Side-chain replacements in a minibinder against 2-hydroxyacyl-CoA dehydratase

The target is a 2-hydroxyacyl-CoA dehydratase from Gammaproteobacteria, possibly a single domain of it. The site is a helical surface where nonpolar and aromatic side chains lie among charged ones.

Target sequence: MRYNQVRDLVAWAADFHGRMARQFSDTAKEAESERLQMALDYLASEELRMKTGLEDALADDSEHQKVLNTWFDDASDFPQPPELERLAQYATYDSIDAAMNVSVEAHNALQRLYAYRAEKAAIPESADFFNALAEGHEAEVRRIVSQFEEFSDL

Starting binder, 94 residues: DMDFEELKKEVSSYKNVSEELKKLFKKAVELLEELAKKSKSNEYAKFFVNIMYKFMKRILKRLKKIDSDDKEKNEEIKLDLLFAIKLLRFMLSQ

Co-folded model of the target and the binder:
């Protein structure tokens, strides 16, 4: 029985980041404080960066084509993980803490997803690809937490 | 399009604005200009720079009309500028 290809997960992830960027940006337009607006627009720009990175990986001239054409052989709730899809449905954020907590939760969930896929990878190139993605989300969580600590006195 | 020197020149002309707020405003503008130079080939950074430039223009309009005796409004602008400075410094450190 065929399951989705790795490219389907990457395409879903790029779309997920686009949806998160849109939610942050749309909420920023309605924010009542400048500081909330700036925080939301920062989070939106970070999501756009990650979307663009995944779209570059999907490009026809990408070095990742072997990995992208690999098939999954398990029946997990991929490519639309319910936990992440729930986060992409959140419409508004009324505090910096709320927005940053949602971002951290999303990136931690993505890190776990990619770490799992690295563990289950059929070829070493797929494991390397997914480990690099997992490390990227772990680094993003550290960046967001560091930024939150600097803002705690404001 | 973006004119960072005009922003600094205009805030300097405001007689109703404290020297502290003028200094913070100019610092934020200087950091934003630096980020704009660093980001000219980076589409997501250009997005953020444009939004922060619009923020600086909104702050300038608020400063033009501010009552120097309105402690609450002066403090709110100060906090907005301190937040912007910290965020711009963070972006520049990337």
């Amino acid at each position: 029985m065929r399951y989705n290809q790795v490219r389907d997960l990457v395409a879903w992830a790029a779309d997920f980041h686009g949806r998160m960027a849109r939610q942050f940006s749309d909420t920023a337009k309605e924010a009542e404080s400048e500081r909330l607006q700036m925080a939301l627009d920062y989070l939106a720009s970070e999501e756009l960066r990650m979307k663009t990175g995944l779209e570059d990986a999907l490009a026809d001239d990408s070095e990742h084509q072997k990995v992208l054409n690999t098939w999954f052989d398990d029946a997990s709730d991929f490519p639309q993980p319910p936990e992440l899809e729930r986060l992409a449905q959140y419409a508004t954020y009324d505090s910096i803490d709320a927005a940053m907590n949602v971002s951290v939760e999303a990136h931690n969930a993505l890190q776990r997803l990619y770490a799992y896929r690295a563990e289950k990878a059929a070829i070493p190139e797929s494991a390397d690809f997914f480990n690099a993605l997992a490390e990227g989300h772990e680094a993003e969580v550290r960046r967001i937490v560091s930024q939150f600590e600097e803002f705690s006195d404001l | 399009d973006m004119d960072f020197e005009e922003l600094k020149k205009e805030v300097s002309s405001y007689k109703n604005v404290s020297e502290e707020l003028k200094k913070l405003f100019k610092k934020a503008v200087e950091l934003l200009e630096e980020l704009a130079k660093k980001s000219k080939s980076n589409e997501y950074a250009k997005f953020f720079v444009n939004i922060m430039y619009k923020f600086m223009k909104r702050i300038l309009k608020r400063l033009k009309k501010i009552d120097s005796d309105d402690k609450e409004k002066n403090e709110e602008i100060k906090l907005d500028l301190l937040f912007a400075i910290k965020l711009l410094r963070f972006m520049l450190s990337q």

The binder presents its third and fourth helices to the site, covering target M38, Y42 and F151 and forming salt bridges with target E34 and R35. All structures and binding outcomes here are computed rather than measured. Each mutant is built on, and compared with, the best design so far, called the parent.

1. If the binder undergoes Y44L/F48L/D80E, its complex with the target is predicted to form far less readily. On helix 3, L44 keeps the tyrosine's contacts with target L48 and R49, while binder L48 retains target Y42 but exchanges D41 for S45. On helix 4, the longer E80 still lies against target E34 but loses the salt bridge to R35, as does binder E76. Lost charge pairing and smaller side chains may both contribute.

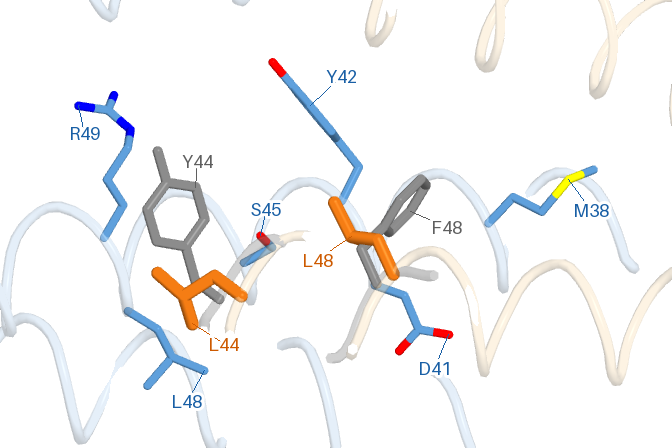
Y44L and F48L near target D41, Y42, S45, L48 and R49, with old side chains gray, new ones orange and target residues blue. Dashes in these pictures mark polar contacts in a single prediction; some don't hold up in repeat predictions, and the text doesn't count them.

2. With F83M/A84N/M91A, the modelled binder greatly underperforms the parent. In the parent, helix 4 residue F83 touches target R35, M38, I96, F151 and L154, while A84 meets target M38 and M91 meets target Y42. The mutant cannot be placed reliably, so its contacts are unknown. Removing nonpolar bulk and putting a polar amide beside a methionine could each be costly.

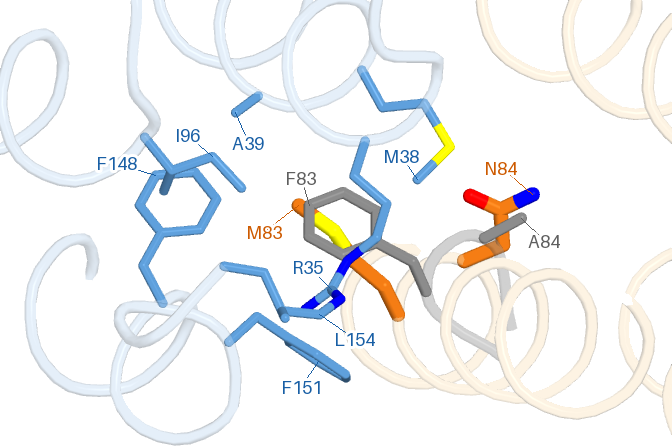
F83M and A84N with target R35, M38, I96, F151 and L154.

3. The computed effect of D80F is highly unfavorable for binding. The new ring lies against target E34, R35 and M38 but cannot reproduce the aspartate's salt bridge to R35. Binder E76 also loses its bridge to that arginine, and a new one between binder R62 and target E34 does not compensate. This single replacement suggests that charge pairing matters more than nonpolar coverage at position 80.

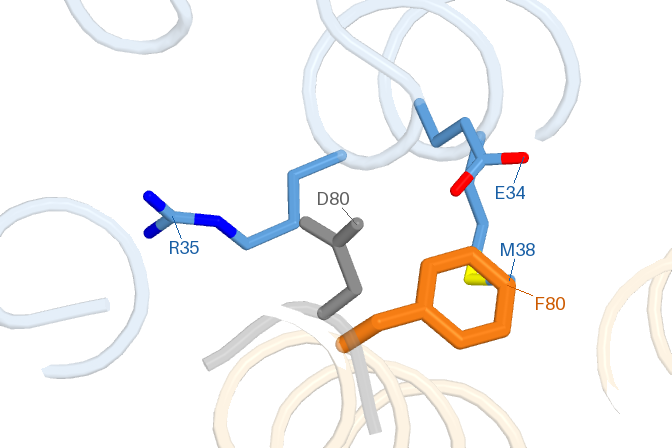
D80F with target E34, R35 and M38.

4. With F47L/R58S/F83M, the binder is expected to grip the target much worse. On helix 3, L47 only grazes target L48, whereas the phenylalanine covered both it and S45. S58 trades a salt bridge to target E34 for a hydrogen bond, although binder R62 now pairs with that glutamate. M83 remains well surrounded, reaching target A39 and F148 while losing L154. The smaller residue at 47 or the missing ring at 83 may be responsible, but neither is tested alone.

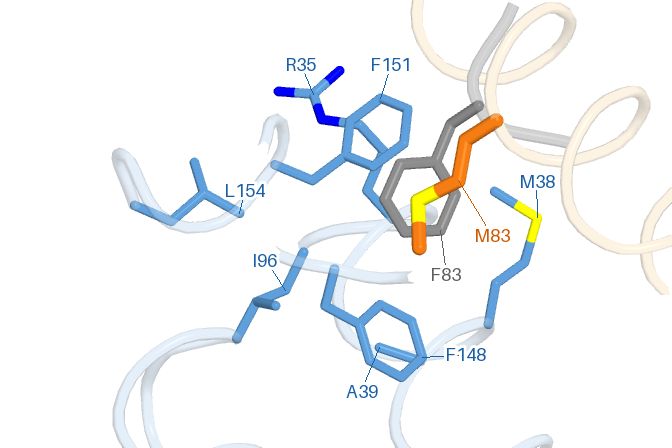
F83M with target R35, M38, A39, I96, F148, F151 and L154.

5. Against the parent, F55S is roughly equivalent in predicted binding. The helix 3 ring that rested on target E34 and M38 gives way to a hydroxyl that hydrogen-bonds to E34, and binder I59 moves against that glutamate. The ring therefore seems dispensable. Binder E76 again loses its bridge to target R35, so that loss need not bring a penalty. The parent is retained.

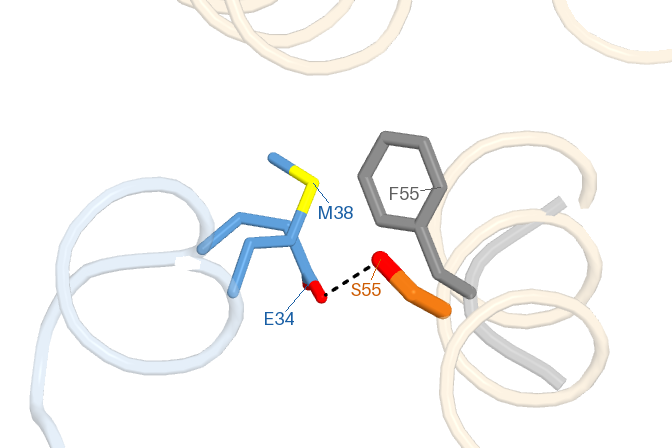
F55S with target E34 and M38.

6. R58I/L79N/D80S is predicted to weaken binding greatly. I58 makes no lasting contact, and binder R62 takes over the salt bridge to target E34. N79 largely withdraws from target R35, against which the leucine lay. S80 hydrogen-bonds to target E34, but neither it nor binder E76 pairs with R35. Neglect of this arginine is a plausible cause, consistent with mutant 3.

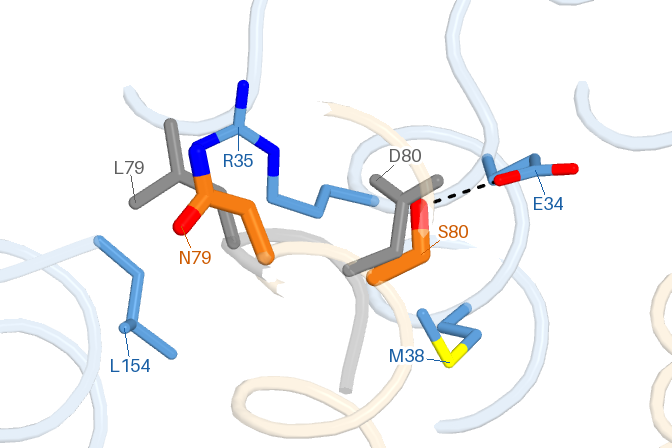
D80S and L79N with target E34, R35, M38 and L154.

7. If the binder undergoes L87A, the complex is expected to form far less readily. The parent's leucine projects from helix 4 onto target M38, Y42 and F151, and without it no dependable binding arrangement emerges. A methyl group is probably too small to fill the space among these hydrophobic side chains.

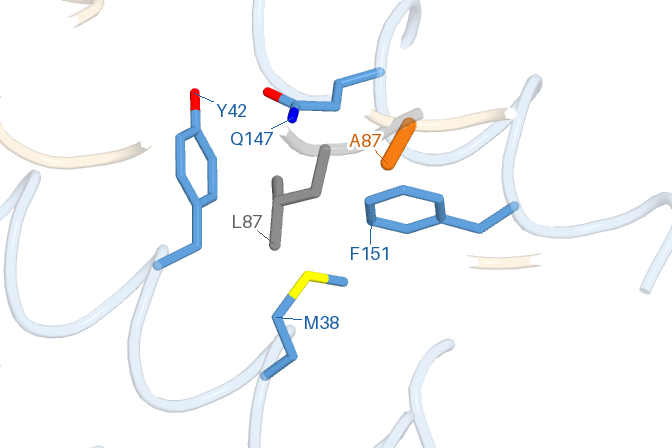
L87A with target M38, Y42, Q147 and F151.

8. With R62Y, the modelled binder performs like the parent. The helix 3 arginine only brushes target E34, whereas the tyrosine lies against it and forms a hydrogen bond. The added contact brings no evident gain, perhaps because a peripheral hydrogen bond merely replaces one to water. It is not carried forward.

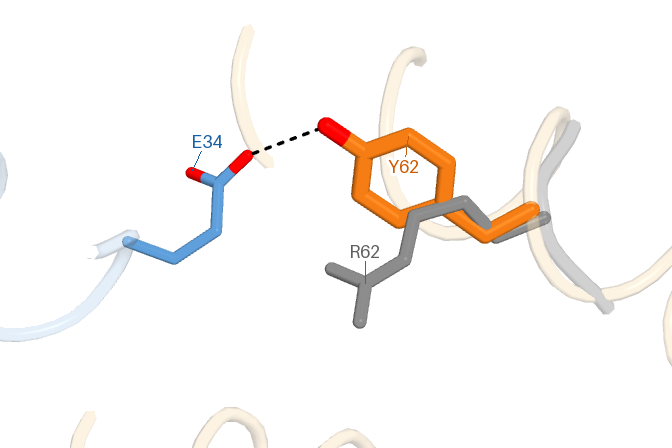
R62Y with target E34.

9. The computed effect of I51V is favorable for binding. Valine keeps the isoleucine's contact with target D41 with one carbon fewer. Nearby on helix 3, binder F47 gains target S25 and A44, and binder Y44 gains a backbone hydrogen bond with target S45. The shorter side chain may let the helix settle closer. This mutant becomes the parent.

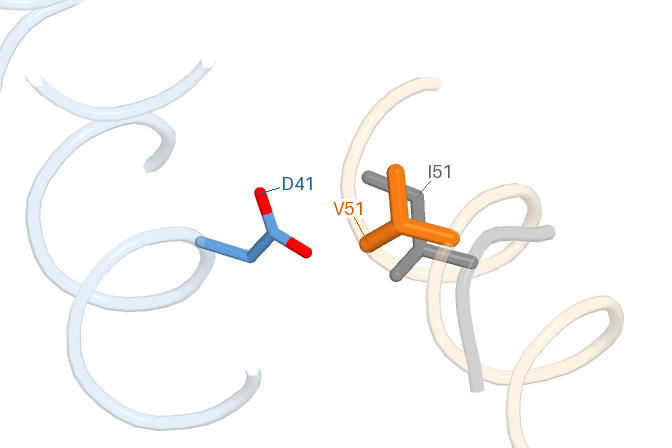
I51V with target D41.

10. With Y44H/K86F/F90I, the binder is expected to grip the target better. H44 keeps target L48 and R49 and lies against S45, though the backbone hydrogen bond is lost. F86 gives up the lysine's hydrogen bond to the backbone of target E150 and its contact with L154, and covers target Q147, E150 and F151. I90 retains target Y42 and Q147 but leaves R143. Binder F83 also gains target A39, and binder Q94 hydrogen-bonds to target E46. An aromatic neighbor plausibly suits target F151, but the benefit cannot be assigned to one replacement. All three join I51V in the new parent.

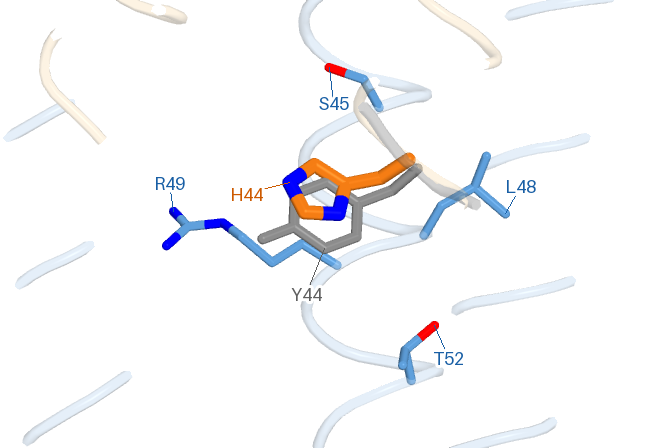
Y44H with target S45, L48, R49 and T52.

11. Against the parent, A84G is about equivalent in predicted binding. Removing the methyl group from helix 4 nearly abolishes this position's contact with target M38. That contact appears to be minor, perhaps because larger binder side chains also cover the methionine. Alanine is kept.

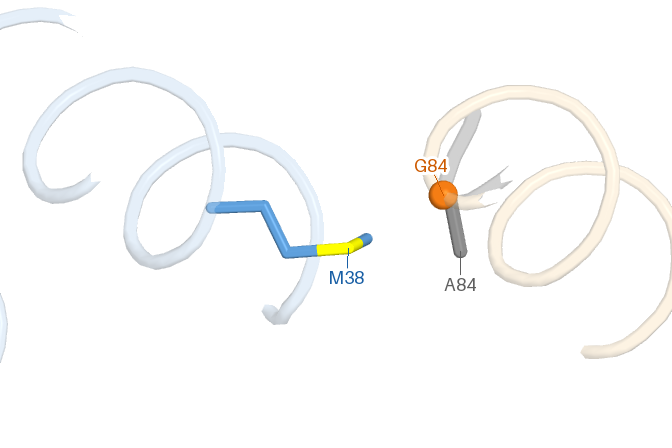
A84G with target M38.

12. L79E/L87F/I90F is predicted to weaken binding greatly. Despite its complementary charge, E79 hardly reaches target R35, which the leucine contacted. F87 adds target A39 and F151 to M38 and Y42, and F90 regains target R143. Meanwhile, binder F83 loses target A39, binder F86 loses target Q147, and binder E76 loses its salt bridge. The added rings may crowd their neighbors on helix 4, although the change at 79 could also be responsible.

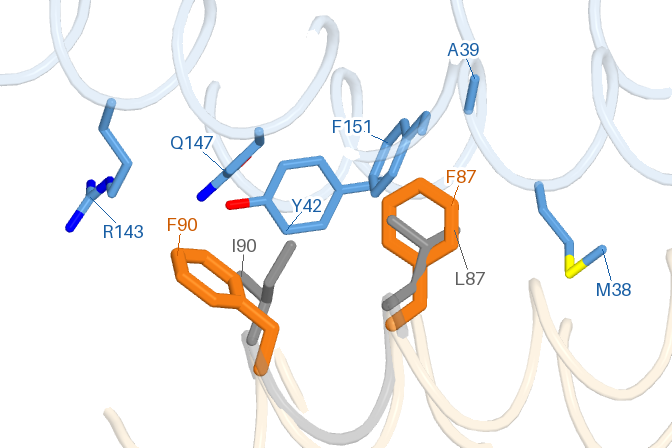
L87F and I90F with target M38, A39, Y42, R143, Q147 and F151.

13. If the binder undergoes R62S, the complex is expected to form about as readily. The arginine's faint contact with target E34 disappears, while binder R58 gains a hydrogen bond to target Q37. Together with mutant 8, this suggests that position 62 contributes little. The parent stands.

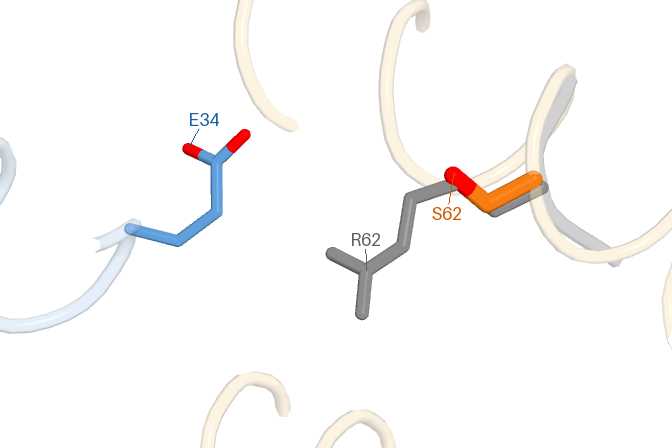
R62S with target E34.

14. With F55V, the modelled binder again performs like the parent. Valine keeps the ring's contact with target M38 but not with E34, and binder R58 hydrogen-bonds to target Q37. As with serine, a smaller side chain seems sufficient here but offers no advantage, so it is not adopted.

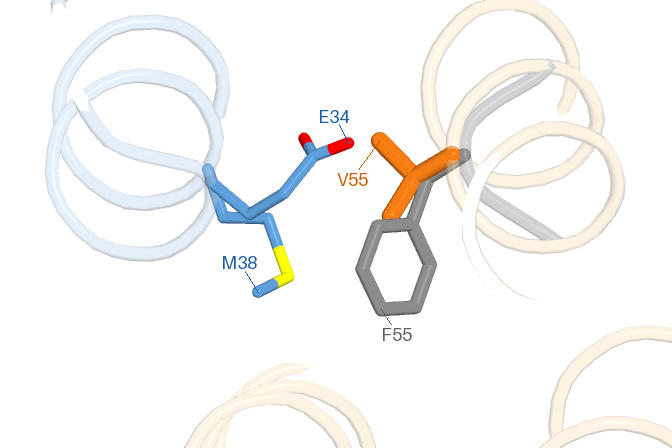
F55V with target E34 and M38.

15. The computed effect of E43A/R62H/D80F is highly unfavorable for binding. Position 43 on helix 3 makes no persistent contact before or after, and H62 gains a hydrogen bond to target E34. F80 again covers target E34, R35 and M38, while the salt bridges from binder positions 76 and 80 to R35 vanish. D80F is the likeliest cause, given its effect alone in mutant 3.

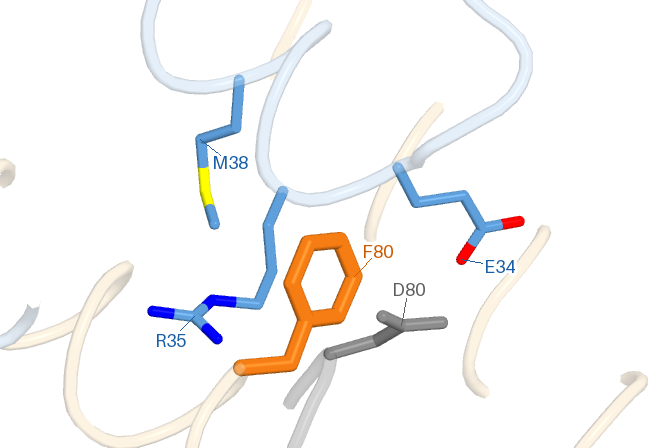
D80F with target E34, R35 and M38.

The best design is mutant 10, which carries Y44H/I51V/K86F/F90I and is predicted to bind far better than the starting binder, with a confidently modelled interface.

Final sequence: DMDFEELKKEVSSYKNVSEELKKLFKKAVELLEELAKKSKSNEHAKFFVNVMYKFMKRILKRLKKIDSDDKEKNEEIKLDLLFAIFLLRIMLSQ

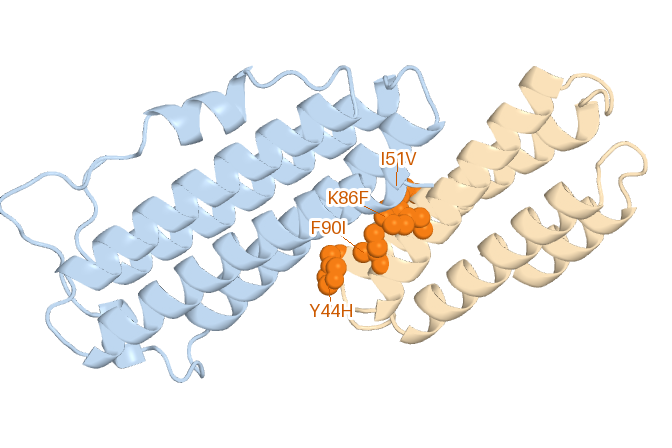
The whole final complex, with the target pale blue, the binder pale orange and side chains that differ from the start as orange spheres.

The predictions favor a binder that fits nonpolar side chains around target M38, Y42 and F151 and pairs an acid with target R35. The clearest preferences are leucine at binder position 87, where alanine appears too small, and aspartate at 80, where every mutant lacking its salt bridge fares poorly. Valine is preferred to isoleucine at 51, and H44, F86 and I90 are favored as a set. Binder F47, F48, R58, L79, F83 and M91 are best retained, although they are changed only in combinations. Positions 55 and 62 accept varied side chains, and 84 tolerates glycine. The changes to avoid are hollowing out the nonpolar face of helix 4, possibly overfilling it with rings, and trading the charge at 80 for extra surface contact.